Stepwise substitutions in a nanobody directed against an OsmC/Ohr family protein

The target is an OsmC/Ohr family protein from Gemmatimonadota.

Target sequence: MKITLLGDDAVRLEAAPGPLTVEAERADQPYSPFHMLGSSLALCEYSVLASWAAHAKLPTDDLAVEVRWTVDDKAHQVSAIALTLHWPSLPEARREAAKRATAICPIHRTLSHPPPIAVEVRQ

Starting nanobody, numbered sequentially along the chain: QWQLVESGGGLVQAGGSLRLSCTASGFTVGTATMGWYRQTAGNEREWVAFIFFFGFILYADSVKGRFTISRDNAKNTVYLQMNSLKPEDTAVYYCAALLLSERRTSWGQGTPVTVSS

In silico complex, binder last:
């Protein structure tokens, strides 16, 4: 698998031989917590789509998952996430099924229904 | 060379239970999405259950509440516990491994399950 950092506000994940790599378009691009959040969603979505595609006997050689986000500076949070599936070989008749399959991803579900976060300080 | 070997199939009466095993070699089951499929004569293989490499589990609607998929990384084995079996569950059961880094699905040879009334 390969993750490409697309500037400050997106990642793209695609299949590649060998171990997972993270690459940036620019040498000075940091791998930020927002990129880590986006990468988590991208990997989860890719895994779900690949499993769905294997059942449907669809190739995934050309599948890439792009996650792009918007940061709300006032609220200090991600305010929107856009998921783009780059899948040239996907038949037109399968587009809506592929979109429905993305909702299976547990990271997607967690972001849609955020859990409570408890904080404990130990000294 | 990647290999999957299923076992645990057989003849069982309706309402009974079986536990299928799938042992992998050439890769670690914890790095793959593992699944069970089944096939009846004259039909395509249908998916039954998946366990994703990150531990997320999915079941086909026809088996929810009756079947349980699990894995044991120490034994490099995936299990399908089949309870409350029905004659409609009669099929050849196949283990599958989806290795995303290789963009490849590996299949076992199948283990037949027959549920009699």
């Amino acid at each position: 698998m390969k993750i490409t950092l697309l500037g400050d506000d997106a990642v793209r994940l695609e299949a590649a031989p060998g171990p997972l790599t993270v690459e940036a378009e620019r040498a000075d691009q940091p791998y930020s917590p927002f990129h880590m959040l986006g990468s988590s969603l991208a990997l989860c979505e890719y895994s779900v789509l690949a499993s769905w595609a294997a059942h449907a006997k669809l190739p995934t050689d050309d599948l890439a998952v792009e996650v792009r986000w918007t940061v709300d500076d006032k609220a200090h949070q991600v305010s929107a996430i856009a998921l783009t599936l780059h899948w040239p070989s996907l038949p037109e008749a399968r587009r809506e099924a592929a979109k429905r399959a993305t909702a299976i991803c547990p990271i997607h579900r967690t972001l849609s229904h955020p859990p409570p976060i408890a904080v404990e300080v130990r000294q | 060379q990647w290999q999957l070997v299923e076992s645990g199939g057989g003849l069982v009466q309706a309402g009974g239970s079986l536990r299928l095993s799938c042992t992998a070699s050439g890769f670690t089951v914890g790095t793959a999405t593992m699944g069970w499929y089944r096939q009846t004569a004259g039909n395509e293989r249908e998916w039954v259950a998946f366990i994703f490499f990150f531990g997320f589990i999915l079941y086909a609607d026809s088996v929810k509440g009756r079947f349980t998929i699990s894995r044991d990384n120490a034994k490099n084995t995936v299990y399908l516990q089949m309870n409350s079996l029905k004659p409609e569950d009669t099929a050849v059961y196949y283990c599958a491994a989806l290795l995303l880094s290789e963009r490849r699905t590996s299949w076992g040879q199948g283990t037949p399950v027959t549920v009699s009334s």

All structures and binding outcomes described here are computed rather than measured.

The predicted outcome of the first step, F52D+L58F, is a large loss in engagement of the target. In the starting binder's CDR2, F52 lies against target S47, V48 and S51, and L58 meets target I104. The variant cannot be placed reliably on the target. Aspartate puts a charge where a nonpolar ring covers a helix, and phenylalanine may crowd I104, but the two effects cannot be separated. The starting design remains the parent sequence, the best so far and the basis for the next comparison.

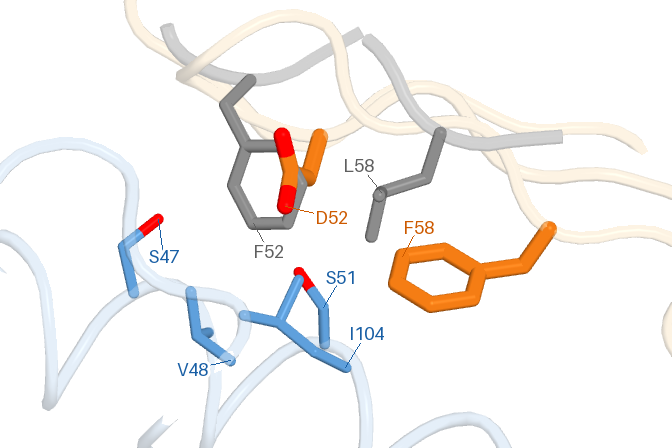
F52D+L58F beside target S47, V48, S51 and I104, with old side chains in gray, new ones in orange and target residues in blue. Here and below, any dashes link polar atoms that lie close in one sampled model; the description keeps to bonds found in a majority of the models.

Consider next F56G, which is predicted to hurt binding severely. The ring of F56, in the binder's CDR2, rests on target P106, and no dependable binding mode emerges with glycine. Aromatic rings pair well with proline, so losing this contact is a plausible cause, although glycine may also loosen the loop.

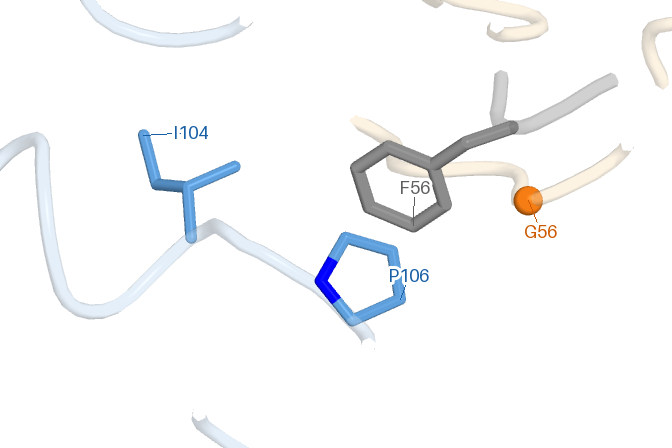
F56G with target I104 and P106.

In the model, L100F+S101M appears to leave the nanobody worse at binding the target. In the parent's CDR3, L100 sits against target Y46 and S47, while S101 only grazes the target loop at A16, P17 and G18. Both substitutions add bulk that may be hard to accommodate, but the variant's placement is uncertain and neither can be blamed individually.

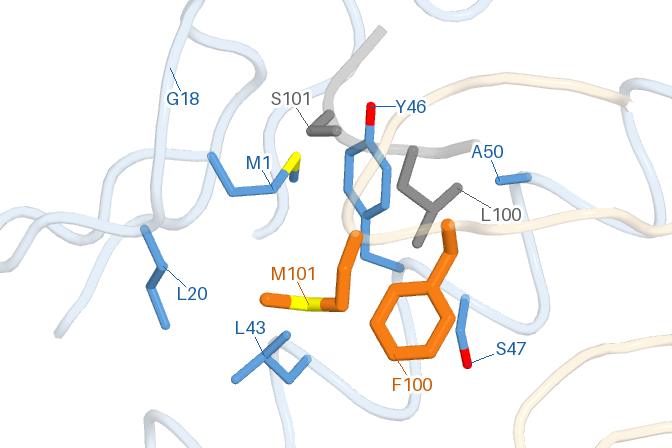
L100F+S101M among target residues including M1, G18, Y46 and S47.

Swapping in L100V is expected to make the nanobody a weaker binder. Valine keeps the position nonpolar, but it is shorter than leucine and may not reach target Y46 and S47. No reliable complex is obtained in which to check this. Together with the preceding step, the result suggests that shape matters here as well as hydrophobicity, and L100 stays.

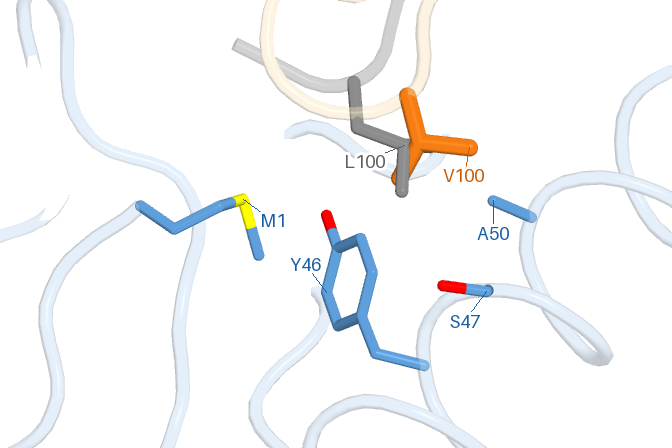
L100V with target M1, Y46, S47 and A50.

Once S101A+R103K is in the sequence, predicted affinity is higher. In the binder's CDR3, R103 contacts target A15; K103 keeps that contact, reaches target D61 and forms a hydrogen bond to its backbone. A101, like the serine before it, only brushes the target, now at M1, A16 and P17. Elsewhere, binder L98 loses its contact with target A50. A flexible, positively charged donor suits the surroundings of an aspartate and may explain the gain, although neither substitution is tested alone. Both enter the parent sequence.

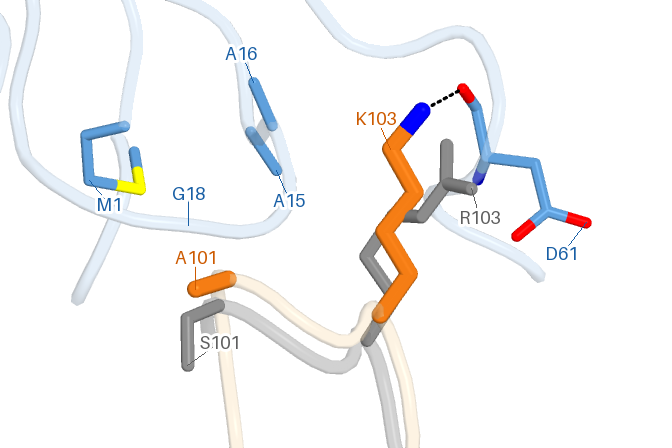
S101A+R103K with target M1, A15, A16, G18 and D61.

As for F52W+A101V, the variant is predicted to bind far more loosely than the new parent sequence. Binder F52 covers target S47, V48 and S51, whereas A101 lies at the fringe of the interface, and the variant has no well-defined position on the target. Tryptophan may be too large for the space against the helix, or valine may disturb CDR3; this step cannot distinguish the two.

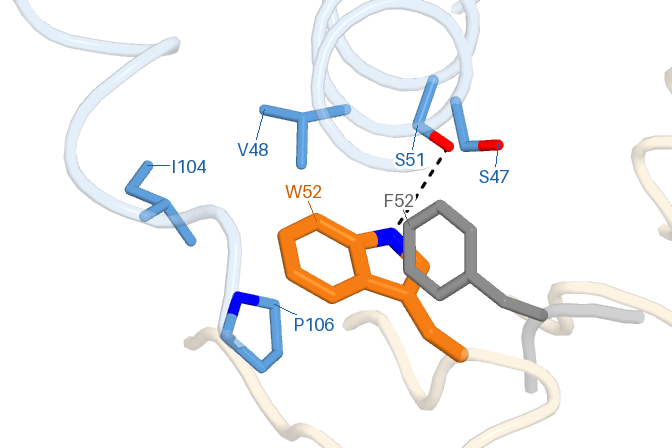
F52W with target S47, V48, S51, I104 and P106.

The computed outcome of F56L is a large loss of binding. In the parent sequence, F56 contacts both I104 and P106 of the target, but the leucine variant yields no trustworthy complex. A branched aliphatic side chain is apparently a poor substitute for a broad, flat ring on this nonpolar patch.

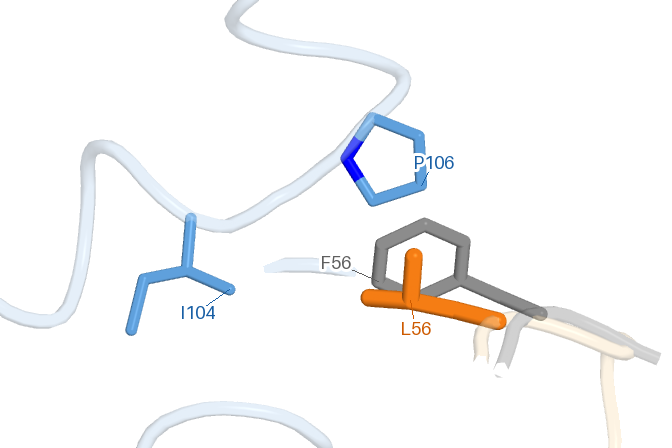
F56L beside target I104 and P106.

The next step is T33A, which is predicted to hurt binding greatly. T33, in the binder's CDR1, makes only glancing contact with target S51, yet the alanine variant cannot be positioned with confidence. So slight a contact does not explain the size of the loss. The branched side chain may fill space or support neighboring binder residues in a way that a methyl group cannot.

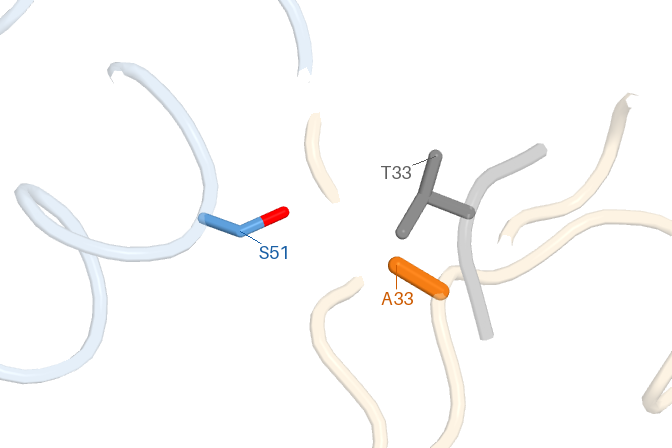
T33A beside target S51.

In the model, F56Y appears to leave the nanobody much worse at binding. Tyrosine retains the ring that lies on target I104 and P106 and adds only a hydroxyl, but the binding mode becomes uncertain. The hydroxyl may lack room or a hydrogen-bonding partner. With glycine and leucine also disfavored, binder position 56 seems to need both the shape and the nonpolar character of phenylalanine.

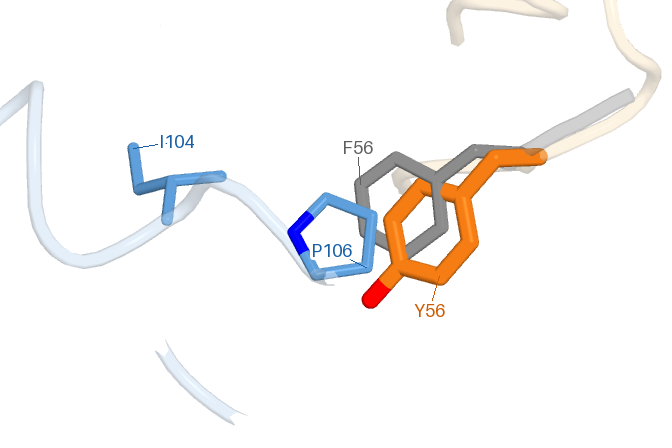
F56Y laid onto the earlier design's pose, with target I104 and P106.

Swapping in L58N is predicted to give a far weaker binder. L58 in CDR2 makes a hydrophobic contact with target I104, and the variant lacks a dependable placement. Asparagine is close to leucine in size, so the likely difficulty is its polar amide, which would give up water without gaining hydrogen bonds from an isoleucine side chain.

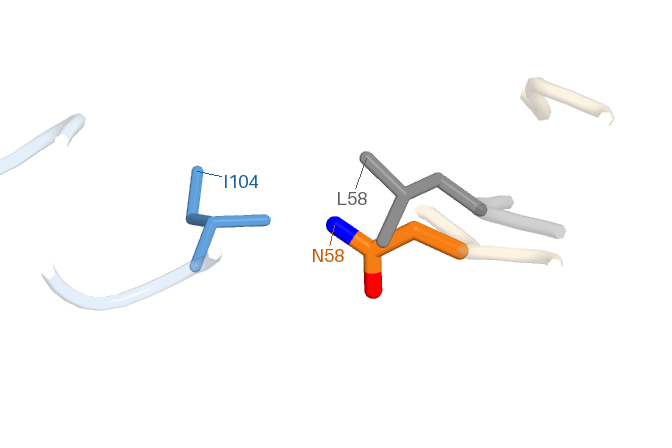
L58N beside target I104.

Once F53V is in the sequence, expected affinity is much lower. F53, another of the binder's CDR2 rings, leans on target L43 in the parent. The variant's contacts cannot be assigned reliably, but valine is probably too short to span the same distance and would cover less of the helix.

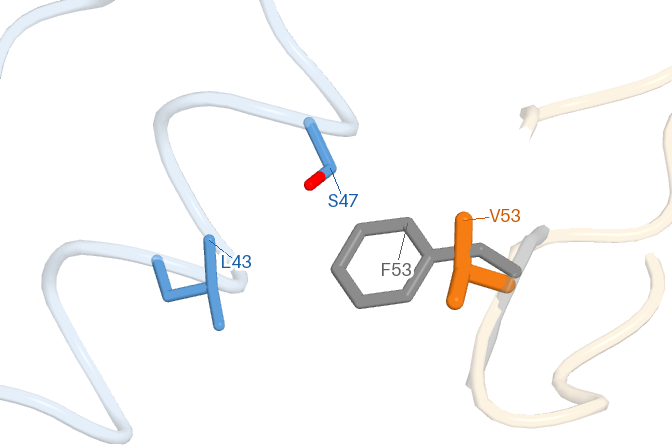
F53V laid onto the earlier design's pose, with target L43 and S47.

As for A101V alone, the nanobody is predicted to bind far more loosely. Binder A101 scarcely meets target M1, A16 and P17, and no convincing complex forms with valine, so the contacts offer little explanation. Branching next to the backbone may strain CDR3 or crowd the target loop. This substitution could by itself account for the loss with F52W+A101V, which leaves the effect of tryptophan unresolved.

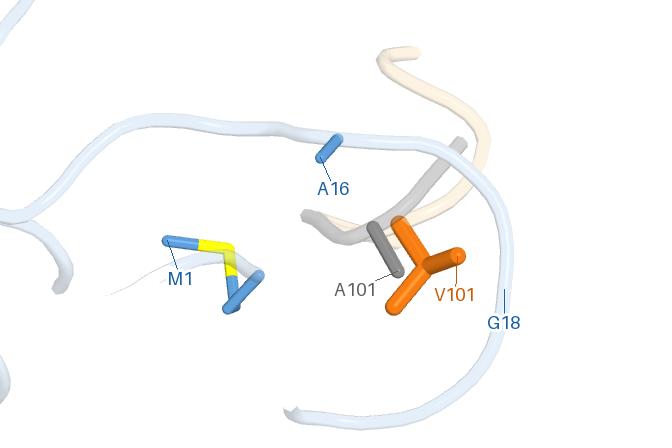
A101V with target M1, A16 and G18.

The predicted outcome of T33I is a large improvement in engagement of the target. Where binder T33 only skims target S51, I33 sits against target S47. Isoleucine keeps the branching of threonine but replaces its hydroxyl with a longer, nonpolar arm. Better filling of a gap beside the target helix would fit both this gain and the loss with alanine. T33I joins S101A+R103K in the parent sequence.

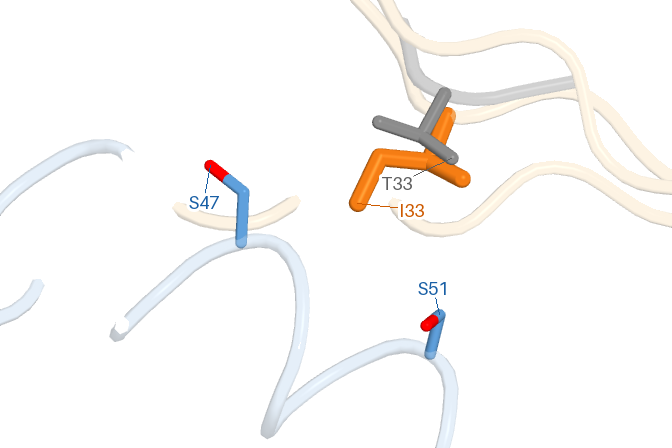
T33I with target S47 and S51.

Consider now F54W+L98F, which is predicted to hurt binding severely. In the binder's CDR2, F54 bridges target S47 and P106, whereas W54 contacts target C44 and S47 and no longer holds P106. In CDR3, L98 contacts target S51 and A54, whereas F98 retains only A54. Both larger side chains thus give up an existing contact, which suggests a poorer fit, although their separate contributions are unknown. Neither is retained.

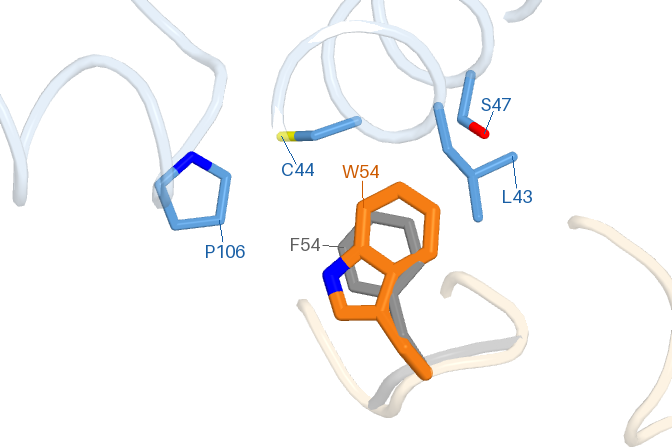
F54W with target L43, C44, S47 and P106.

In the model, F50H appears to leave the nanobody much better at binding. F50, in the binder's CDR2, rests against target S51; H50 preserves that packing and adds a hydrogen bond to the same serine. A smaller, polar ring plausibly satisfies a hydroxyl that phenylalanine can only cover. The binder's framework also engages target K57, through packing by E44 and a backbone hydrogen bond from R45, while binder L98 loses contact with S51. The gain may therefore partly reflect a wider adjustment of the interface. F50H is carried into the parent sequence.

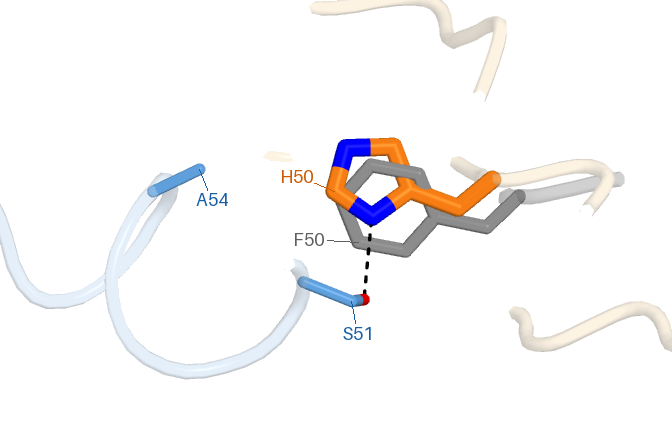
F50H with target S51 and A54.

Swapping in F52T is expected to leave a much weaker binder. Binder F52 spans target S47, V48 and S51, but T52 makes no persistent contact with the target. Binder L100 also loses target S47, and a new contact between binder F54 and target C44 evidently does not compensate. Threonine appears too small to replace the ring, a reading consistent with the earlier loss from F52D+L58F. The parent sequence is unchanged.

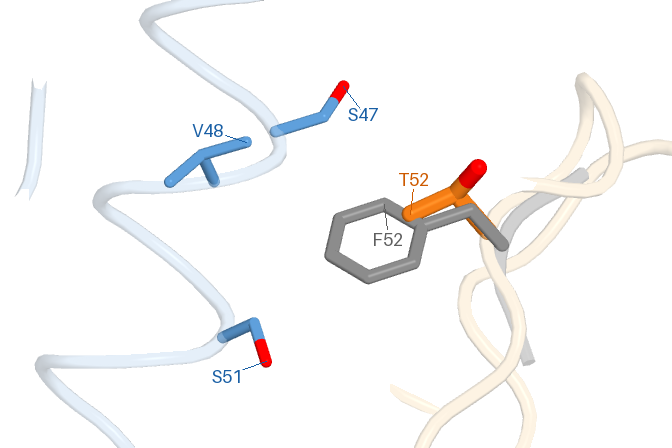
F52T with target S47, V48 and S51.

The best design overall carries T33I+F50H+S101A+R103K. It is predicted to bind far better than the starting nanobody, and its interface is modelled with confidence.

Final sequence: QWQLVESGGGLVQAGGSLRLSCTASGFTVGTAIMGWYRQTAGNEREWVAHIFFFGFILYADSVKGRFTISRDNAKNTVYLQMNSLKPEDTAVYYCAALLLAEKRTSWGQGTPVTVSS

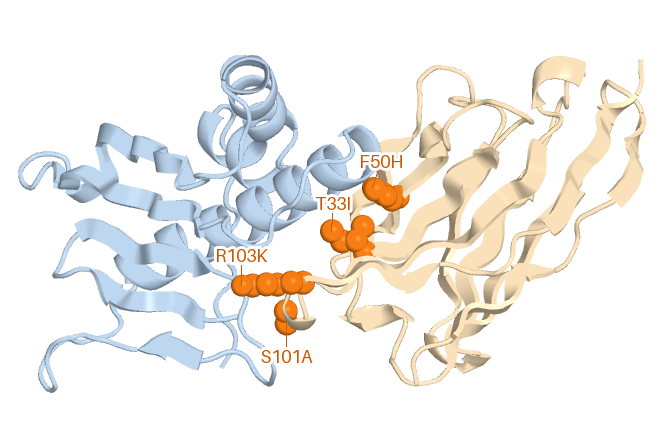
The final complex, with the target in pale blue, the binder in pale orange and the side chains that differ from the start as orange spheres.

Against this target, the predictions favor a largely nonpolar binder surface covering the helix from L43 to H55 and the adjacent patch at I104 and P106. CDR2 carries much of the interface. Binder F52 covers target S47, V48 and S51, binder F53 meets target L43 and S47, and binder F54 links target S47 to P106. Binder F56 lies on target I104 and P106, with binder L58 also on I104. Around this core, the favored design places aliphatic side chains against the helix: binder I33 on target S47, binder L100 on target Y46 and S47, and binder L98 on target A54. Framework W47 covers target H55, although its contribution is untested.

Polar groups are favored where they have a specific partner. Binder H50 forms a hydrogen bond with target S51, and binder K103, introduced together with the small A101, forms one with the backbone of target D61. In the final model, target K57 makes a salt bridge with framework E44 and a hydrogen bond with the backbone of framework R45.

The predictions disfavor shortening the binder side chains at positions 33, 52, 53 and 100, placing a polar amide at 58, and replacing F56 even with leucine or tyrosine. Extra bulk is also disfavored at 101, despite its marginal contacts, and at 54 and 98 when both are enlarged together. They favor keeping the phenylalanines at 52, 53, 54 and 56, filling the space at 33 with a branched nonpolar side chain, and offering target S51 a ring that can form a hydrogen bond.